User: The target is a PPOX class F420-dependent oxidoreductase from Gammaproteobacteria, and the binder is a nanobody.

Target sequence: MANSLKDQRYLSLATQKRDATWVWTPIWFADAENGEFVAFSAGRAGKVKRIRNFSNVQVMACTVSGKALGEAHQGRARLIHDPTECDAAYQALKHKYGWQMRLLDFFSGLAGNIKRRQVIGFRIGEQL

Starting nanobody: QVQLVESGGGLVQAGGSLRLSCTASGYNFRKLVMAWYRQAPGKERELVAAINGDGNTLYADSVKGRFTISRDNTKNTVSLQMDSLKPEDTAVYYCNAYLLNYESGMGYDFWGQGTQVTVSS

Backbone model:
Amino acid sequence: MANSLKDQRYLSLATQKRDATWVWTPIWFADAENGEFVAFSAGRAGKVKRIRNFSNVQVMACTVSGKALGEAHQGRARLIHDPTECDAAYQALKHKYGWQMRLLDFFSGLAGNIKRRQVIGFRIGEQL
Amino acid sequence: QVQLVESGGGLVQAGGSLRLSCTASGYNFRKLVMAWYRQAPGKERELVAAINGDGNTLYADSVKGRFTISRDNTKNTVSLQMDSLKPEDTAVYYCNAYLLNYESGMGYDFWGQGTQVTVSS
């Protein structure tokens, strides 16, 4: 068993406001290998704006409703813009979530939301 | 908390028809994507059909033209009409409610307990 966070279906990702308070939101995530996890969000989402301003994040395992299942871990996040990295992130997420990711893609495509997605990379570790 | 109750499974001969029904409670039904999945013994659960609140549908290739998913937003019910049934359709069928969060790029899923469909030759 390498990393218990790696094996979770959901994580809660905390992104930091300028006043230093944390906003916790559940996310889908996948292991991109080389020590980085990937997720995505709408480009206009609050978490994207917060990561653009401040890269410190926290991560914990959670239930579908966001209930904590373990300790919070400190980490760093980045916004991924490279098309090759984005494609790899989406493939990892599709592999992990299967039909649920395909349904999200299908219905997001009907609403025109796929074009506005932002891929997020994050790493868990000691102080960065 | 979304709760799902399925009904309508049973035994039917090949070429016959069945209609599955699932009633949802505990959330605004119009905001749920409703789906049917199935799982045969020893196989992974697979999507059969899905329908969003606006009535847009998606079907697995293996059931197109034979199965019809529909929803009734006044009764909070999703149905699967299964026509021209084949022995290969034998499985436990699961109702699924799927709350998509386009902003967060994820979904929350809720499952019924399943109903057995058996198609004899």

What does the site look like?

Expert: It spans a largely hydrophobic helical stretch of the target, from Trp99 to Leu110, and neighboring strands carrying Tyr10, Pro26, Trp28 and Phe40 to Ala42. Numbering is sequential along each chain rather than following an antibody scheme. The structures and effects on binding are a prediction model's presumably reasonable guesses, not measurements. Each step edits the best design so far, called the template.

User: Step 1 is D109T in CDR3, where Asp109 hydrogen-bonds to the target's Tyr10 and Gln100. If we swap it in, does the binder hold on any differently?

Expert: Not really; predicted binding is about the same, and the template stays. Threonine rests against Gln100 but makes neither hydrogen bond, which suggests those bonds contribute little.

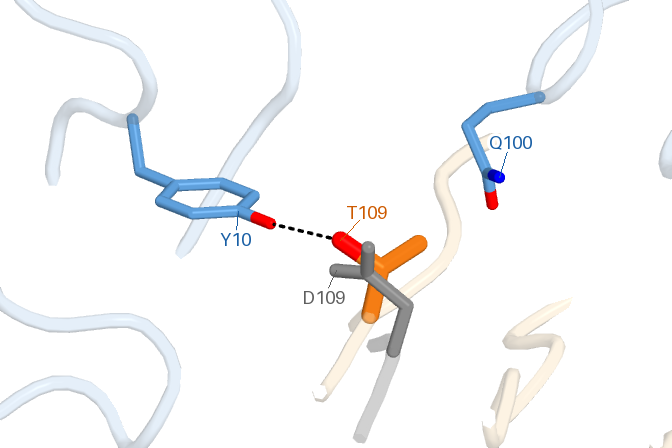
D109T is shown with the old side chain gray, the new one orange, and target residues Tyr10 and Gln100 blue. Dashes in these pictures mark polar contacts in a single prediction; the description keeps to bonds found in a majority of the models.

User: Step 2 is A50L in CDR2. Ala50 sits against the target's Leu103 and Phe107. Does the edit sacrifice binding strength?

Expert: Yes, a great deal of predicted strength is lost, so it is dropped. No reliable arrangement of the complex emerges. Alanine probably fits a space against the helix that is too tight for leucine.

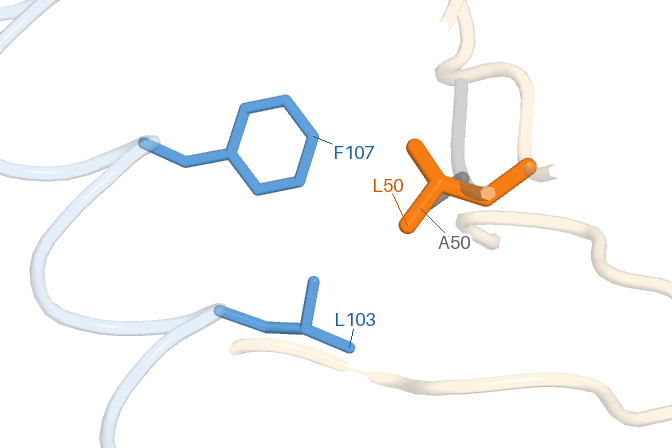
A50L is shown beside target Leu103 and Phe107.

User: Step 3 is L58R, at a CDR2 leucine touching the target's Phe106. True or false: it would boost affinity.

Expert: False; predicted affinity stays level, and the template keeps leucine. Arginine lies against the target's Leu103 and Phe106, so its hydrocarbon stem may stand in for leucine.

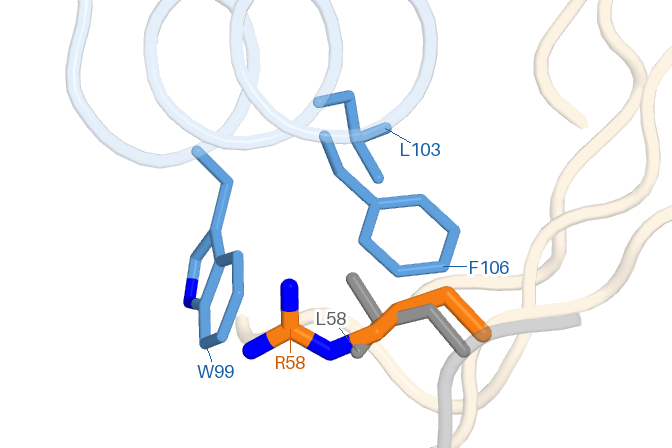
L58R appears with target Trp99, Leu103 and Phe106.

User: Step 4 pairs I51E with Y102S. Ile51 in CDR2 only grazes the target's Phe107, while Tyr102 in CDR3 covers target Leu104, Phe107 and Ser108. Does the binder's hold change?

Expert: Yes, it is predicted to weaken, and both edits are discarded. Glu51 remains peripheral, and Ser102 trades the ring's packing for a hydrogen bond to the target's Asn113. Lost hydrophobic cover could be responsible, but so could a charge at a position that usually faces the nanobody's core.

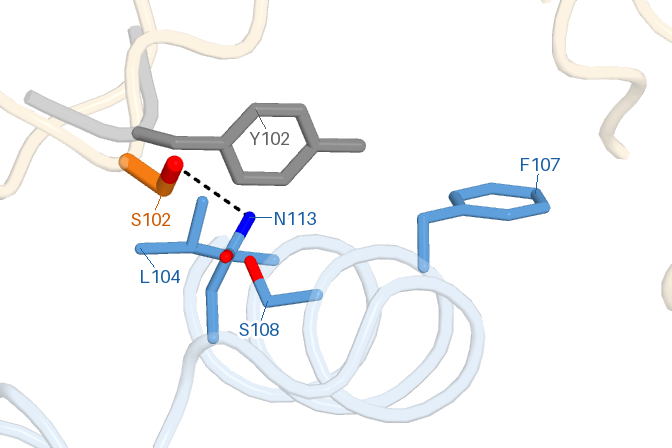
Y102S is drawn with target Leu104, Phe107, Ser108 and Asn113.

User: Step 5 combines E103Q and D109F in CDR3. The backbone of Glu103 bonds to target Ser41 and Ala42, and Asp109 bonds to target Tyr10 and Gln100. Is strength sacrificed?

Expert: No, modelled strength is preserved, though the template stays. Gln103 keeps both backbone bonds, which need no particular side chain. Phe109 meets target Trp99, Gln100 and Leu103, while the binder's Leu47 and Ala50 lose touch with Leu103, so gains and losses may cancel.

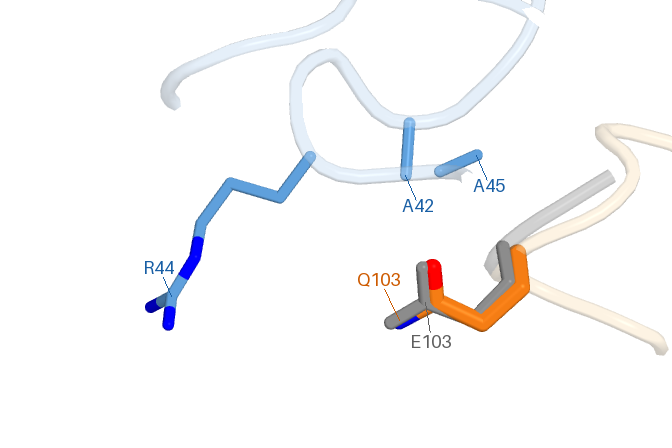
E103Q is shown near target Ala42, Arg44 and Ala45.

User: Step 6 is A50W with Y102L. Ala50 touches target Leu103 and Phe107, and Tyr102 touches target Leu104, Phe107 and Ser108. True or false: affinity rises.

Expert: False; predicted affinity falls sharply, and neither edit is kept. The binder cannot be placed with confidence. Crowding at position 50 would agree with step 2, though Y102L may contribute.

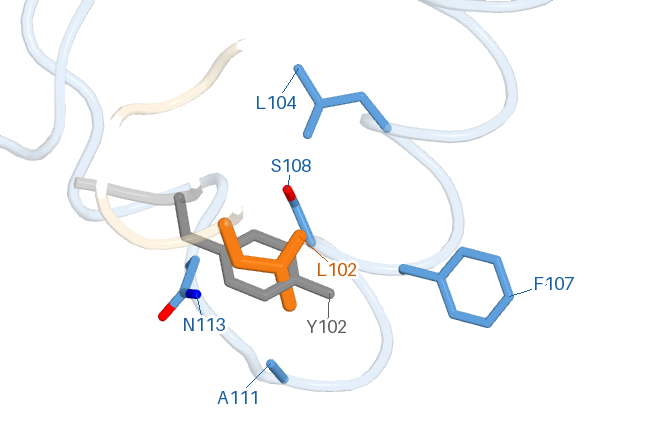
Y102L appears among target Leu104, Phe107, Ser108, Ala111 and Asn113.

User: Step 7 joins A50L to S104Y. Ala50 rests on target Leu103 and Phe107, while Ser104 in CDR3 skims target Phe40, Ser41 and Lys47. Does this variant hold on differently?

Expert: Yes, its computed hold is far weaker, and it is set aside. Tyr104 reaches target Thr25 and Pro26, but Leu50 loses Phe107, and the binder's Leu47 and Leu58 also lose helix contacts. The bulkier residue at 50 probably pushes the helix away.

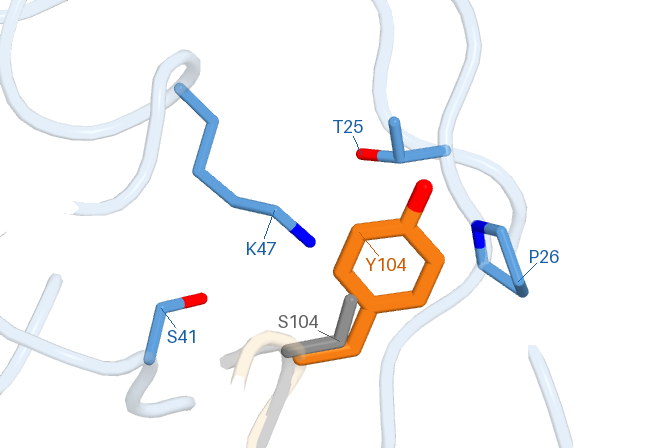
S104Y is shown with target Thr25, Pro26, Ser41 and Lys47.

User: Step 8 is S104N with G105Q. Ser104 has only those glancing contacts, and Gly105 hardly reaches target Trp28, Phe40, Ser41 and Leu104. Does the pair sacrifice strength?

Expert: No, predicted strength improves, and this becomes the template. Asn104 meets target Pro26 and hydrogen-bonds to Lys47. Gln105 lies along target Phe40, Ser41, Ala42 and Arg117, bonding to Ser108 and Arg117. The amides seem to fill unused space while finding polar partners, though neither can take the credit alone.

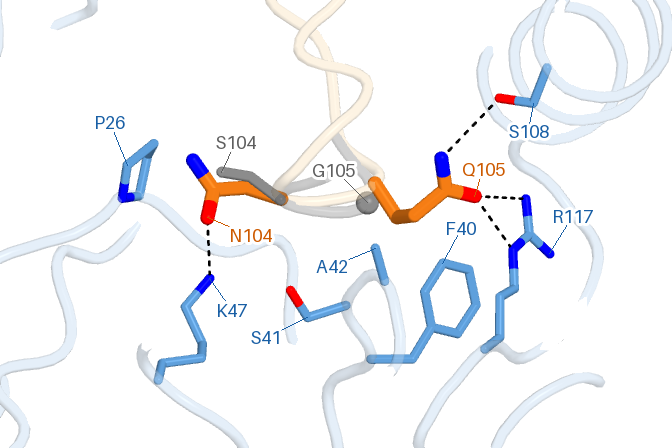
S104N and G105Q appear with target Pro26, Phe40, Ser41, Ala42, Lys47, Ser108 and Arg117.

User: Step 9 is I51L with L100K. Ile51 brushes target Phe107, and Leu100 in CDR3 presses against target Leu104 and Phe107. True or false: these edits boost affinity.

Expert: False; expected affinity goes down, so the template is unchanged. Leu51 stays marginal, Lys100 scarcely reaches target Leu104, and the binder's Glu103 loses its backbone bonds. A charged side chain probably suits this hydrophobic patch poorly, although its effect is not isolated.

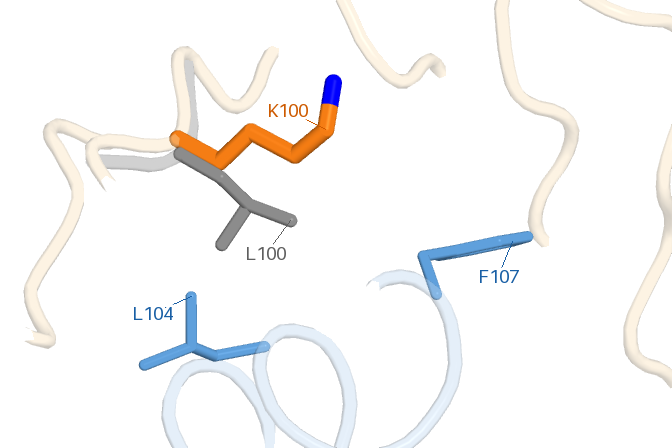
L100K is drawn beside target Leu104 and Phe107.

User: Step 10 is I51S with Y108W. Ile51 again just brushes target Phe107, while Tyr108 in CDR3 contacts target Tyr10 and Val64. Is the hold any different?

Expert: Not really; it is predicted to be much as before, and neither edit carries forward. Ser51 remains at the fringe, and Trp108 adds target Pro26 and Thr63 to its contacts. The broader ring apparently offers little, unless I51S offsets it.

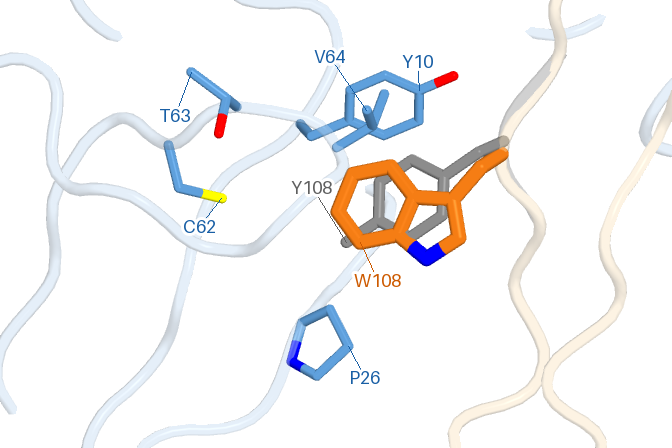
Y108W is shown with target Tyr10, Pro26, Cys62, Thr63 and Val64.

User: Step 11 is L100I with N101D. Leu100 lies against target Leu104 and Phe107, and Asn101 grazes target Pro26. Does this cost binding strength?

Expert: No, computed strength improves, and both edits enter the template. The new residues keep the same partners, while the binder's Asp109 loses a hydrogen bond to target Tyr10. These contacts do not explain the gain; a subtle change in fit or charge is possible.

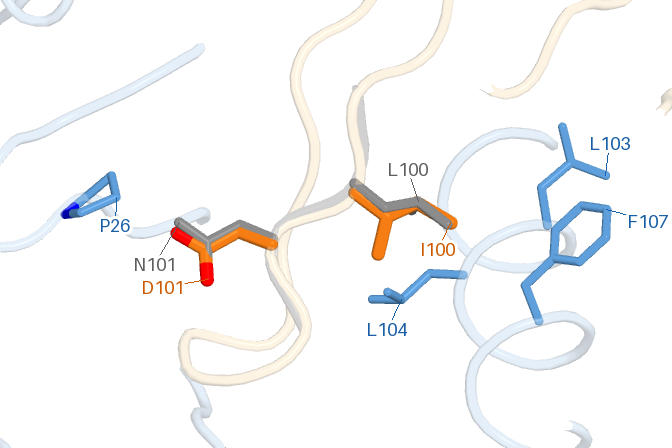
L100I and N101D appear with target Pro26, Leu103, Leu104 and Phe107.

User: Step 12 is N104Y. The binder's Asn104 touches target Pro26 and hydrogen-bonds to Lys47. True or false: tyrosine would raise affinity.

Expert: False; predicted affinity drops, so asparagine stays. Tyrosine spreads over target Thr25, Pro26, Ala45 and Lys47 without that hydrogen bond. Other binder contacts vanish too: Tyr37 with target Gln100, Tyr98 with target Trp28, and the salt bridge from Asp109 to target Arg9. A compact polar residue seems to fit better here.

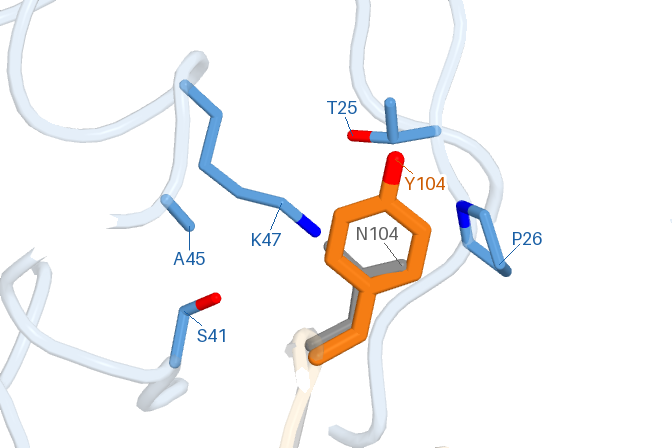
N104Y is drawn among target Thr25, Pro26, Ser41, Ala45 and Lys47.

User: Step 13 combines G107R and F110L in CDR3. The backbone of Gly107 bonds to target Trp28, and Phe110 leans on target Val64. Does the binder hold on differently?

Expert: Yes, it is predicted to lose much of its hold, and the pair is rejected. Arg107 touches target Pro26 instead of bonding to Trp28, and Leu110 finds no consistent partner. The binder's Tyr98 loses contacts while its Glu103 and Asn104 gain some. The loop may need glycine's small size and flexibility to seat itself, though F110L could also matter.

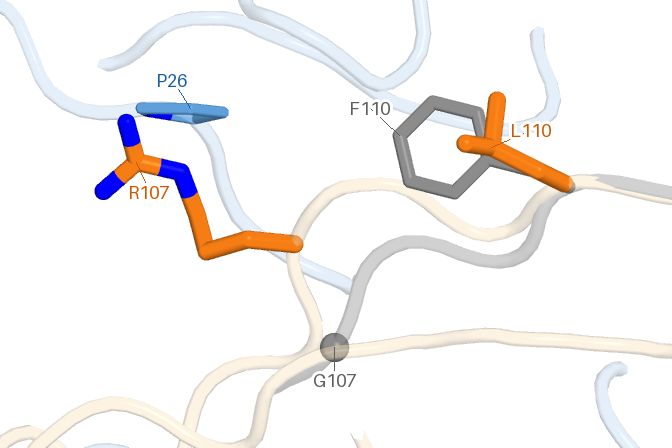
G107R and F110L are shown with target Pro26, the old binder overlaid on the new pose.

User: Step 14 is Y108V, replacing a ring that contacts target Tyr10 and Val64. Is strength sacrificed?

Expert: No, modelled strength is preserved, and the template stays. Valine keeps both partners, so a ring appears unnecessary. The binder's Tyr37, Tyr98 and Asp109 lose the same contacts as in step 12, suggesting those losses alone do not explain that decline.

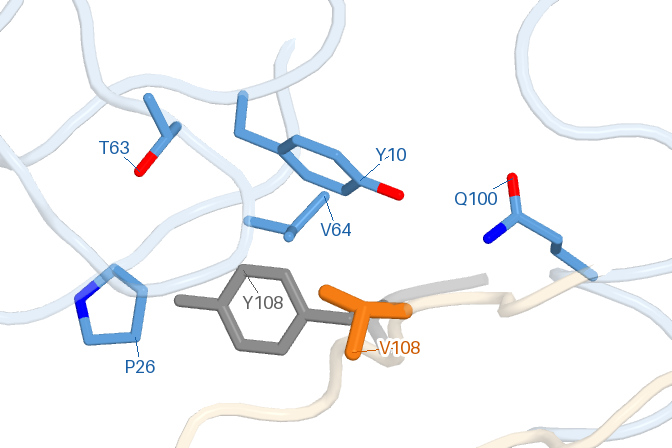
Y108V appears with target Tyr10, Pro26, Thr63, Val64 and Gln100.

User: Step 15 is N56S with L58V in CDR2. Asn56 touches target Leu110, and Leu58 touches target Phe106. True or false: affinity goes up.

Expert: False; expected affinity stays level, and neither is adopted. Ser56 leaves Leu110 and only skims target Phe107, while Val58 contacts target Leu103 and Phe106. This edge of the interface seems tolerant.

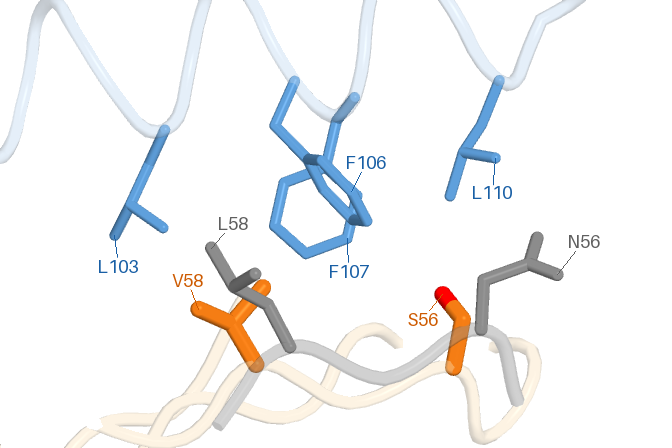
N56S and L58V are shown with target Leu103, Phe106, Phe107 and Leu110.

User: Step 16 is E103R with Q105G. Glu103 makes backbone bonds to target Ser41 and Ala42 and touches Ala45. Gln105 lies against target Phe40 to Ala42 and Leu104, and bonds to Arg117. Does the hold change?

Expert: Not really; the predicted hold is similar, and the template stands. Arg103 keeps the Ala42 bond and Ala45 contact, while Gly105 gives up nearly everything glutamine touches. The contacts do not explain why this costs so little, though arginine may compensate.

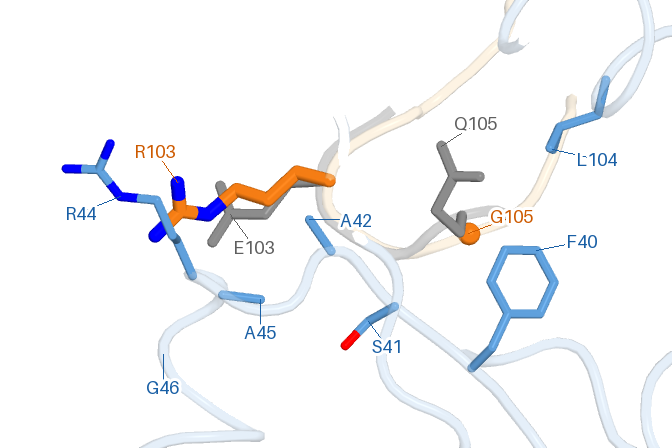
E103R and Q105G appear with target Phe40, Ser41, Ala42, Arg44, Ala45, Gly46 and Leu104.

User: Step 17 is Y98F with Q105E. Tyr98 in CDR3 contacts target Trp28, Gln100 and Leu103 and bonds to the Gln100 backbone; Gln105 sits as just described. Do these edits sacrifice strength?

Expert: No, predicted strength is preserved, with no change of template. Phe98 loses the hydrogen bond but adds target Leu104, and Glu105 forms a salt bridge with target Arg117. Both edits could be neutral, or they could offset each other.

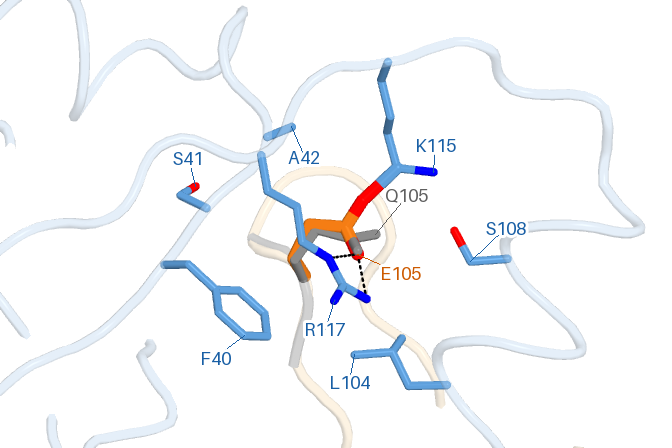
Q105E is drawn with target Phe40, Ser41, Ala42, Leu104, Ser108, Lys115 and Arg117.

User: Step 18 is Y98F alone, removing the hydroxyl that bonds to the target's Gln100 backbone. True or false: it would boost affinity.

Expert: True, predicted affinity goes up, and the edit joins the template. Phe98 nestles among target Trp28, Gln100, Leu103 and Leu104, a mostly nonpolar setting that probably favors a plain ring. This implies that Q105E cancels the gain in step 17, perhaps because shedding water from a charge costs more than the salt bridge returns.

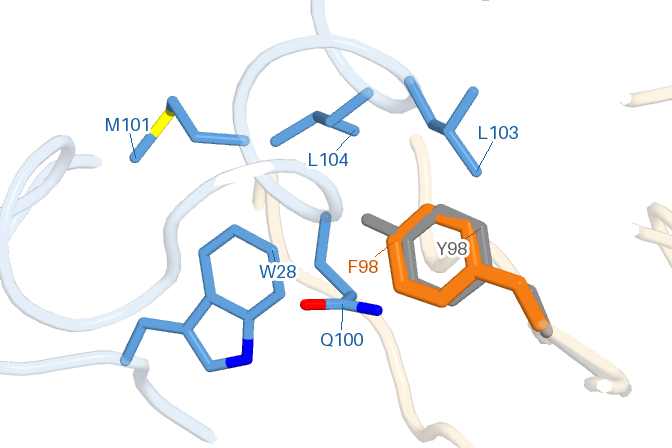
Y98F is shown with target Trp28, Gln100, Met101, Leu103 and Leu104.

User: Which design is best overall?

Expert: The one carrying Y98F, L100I, N101D, S104N and G105Q. It is predicted to bind far better than the start, with a confidently modelled interface.

Final sequence: QVQLVESGGGLVQAGGSLRLSCTASGYNFRKLVMAWYRQAPGKERELVAAINGDGNTLYADSVKGRFTISRDNTKNTVSLQMDSLKPEDTAVYYCNAFLIDYENQMGYDFWGQGTQVTVSS

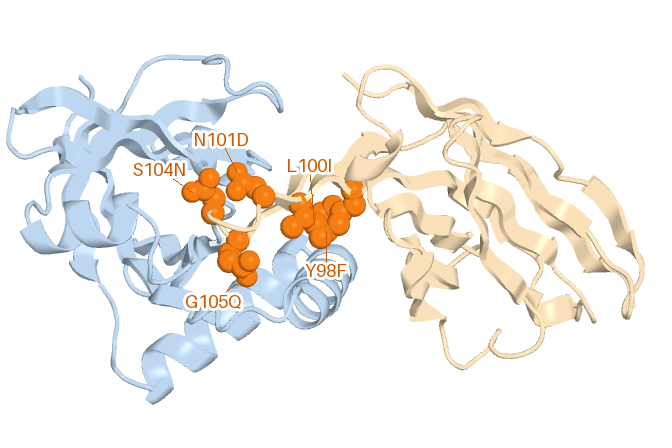
The final complex is shown with the target pale blue, the binder pale orange and the changed side chains as orange spheres.

User: What does this target want from a binder?

Expert: The predictions favor a close hydrophobic fit against the target's helix, especially Leu103, Leu104 and Phe107. The binder supplies it with a small Ala50, an aromatic Phe98 and an aliphatic Ile100, the last adopted together with Asp101. Its Val33, Tyr37, Leu47 and Asn52 also line the helix, but are untested.

Along the target's strands, they favor neutral amides at binder positions 104 and 105, taken as a pair. The binder's Glu103 and Gly107 bond through their backbones, and its untested Met106 lies against target Tyr10 and Pro26 to Trp28. Binder positions 56, 58, 103, 108 and 109 appear to tolerate the alternatives tried.

The predictions argue most strongly against bulk at binder position 50, and also against tyrosine at 104. With less certainty, because the edits come in pairs, they discourage a charge at 100, trimming Tyr102, and replacing Gly107 or Phe110.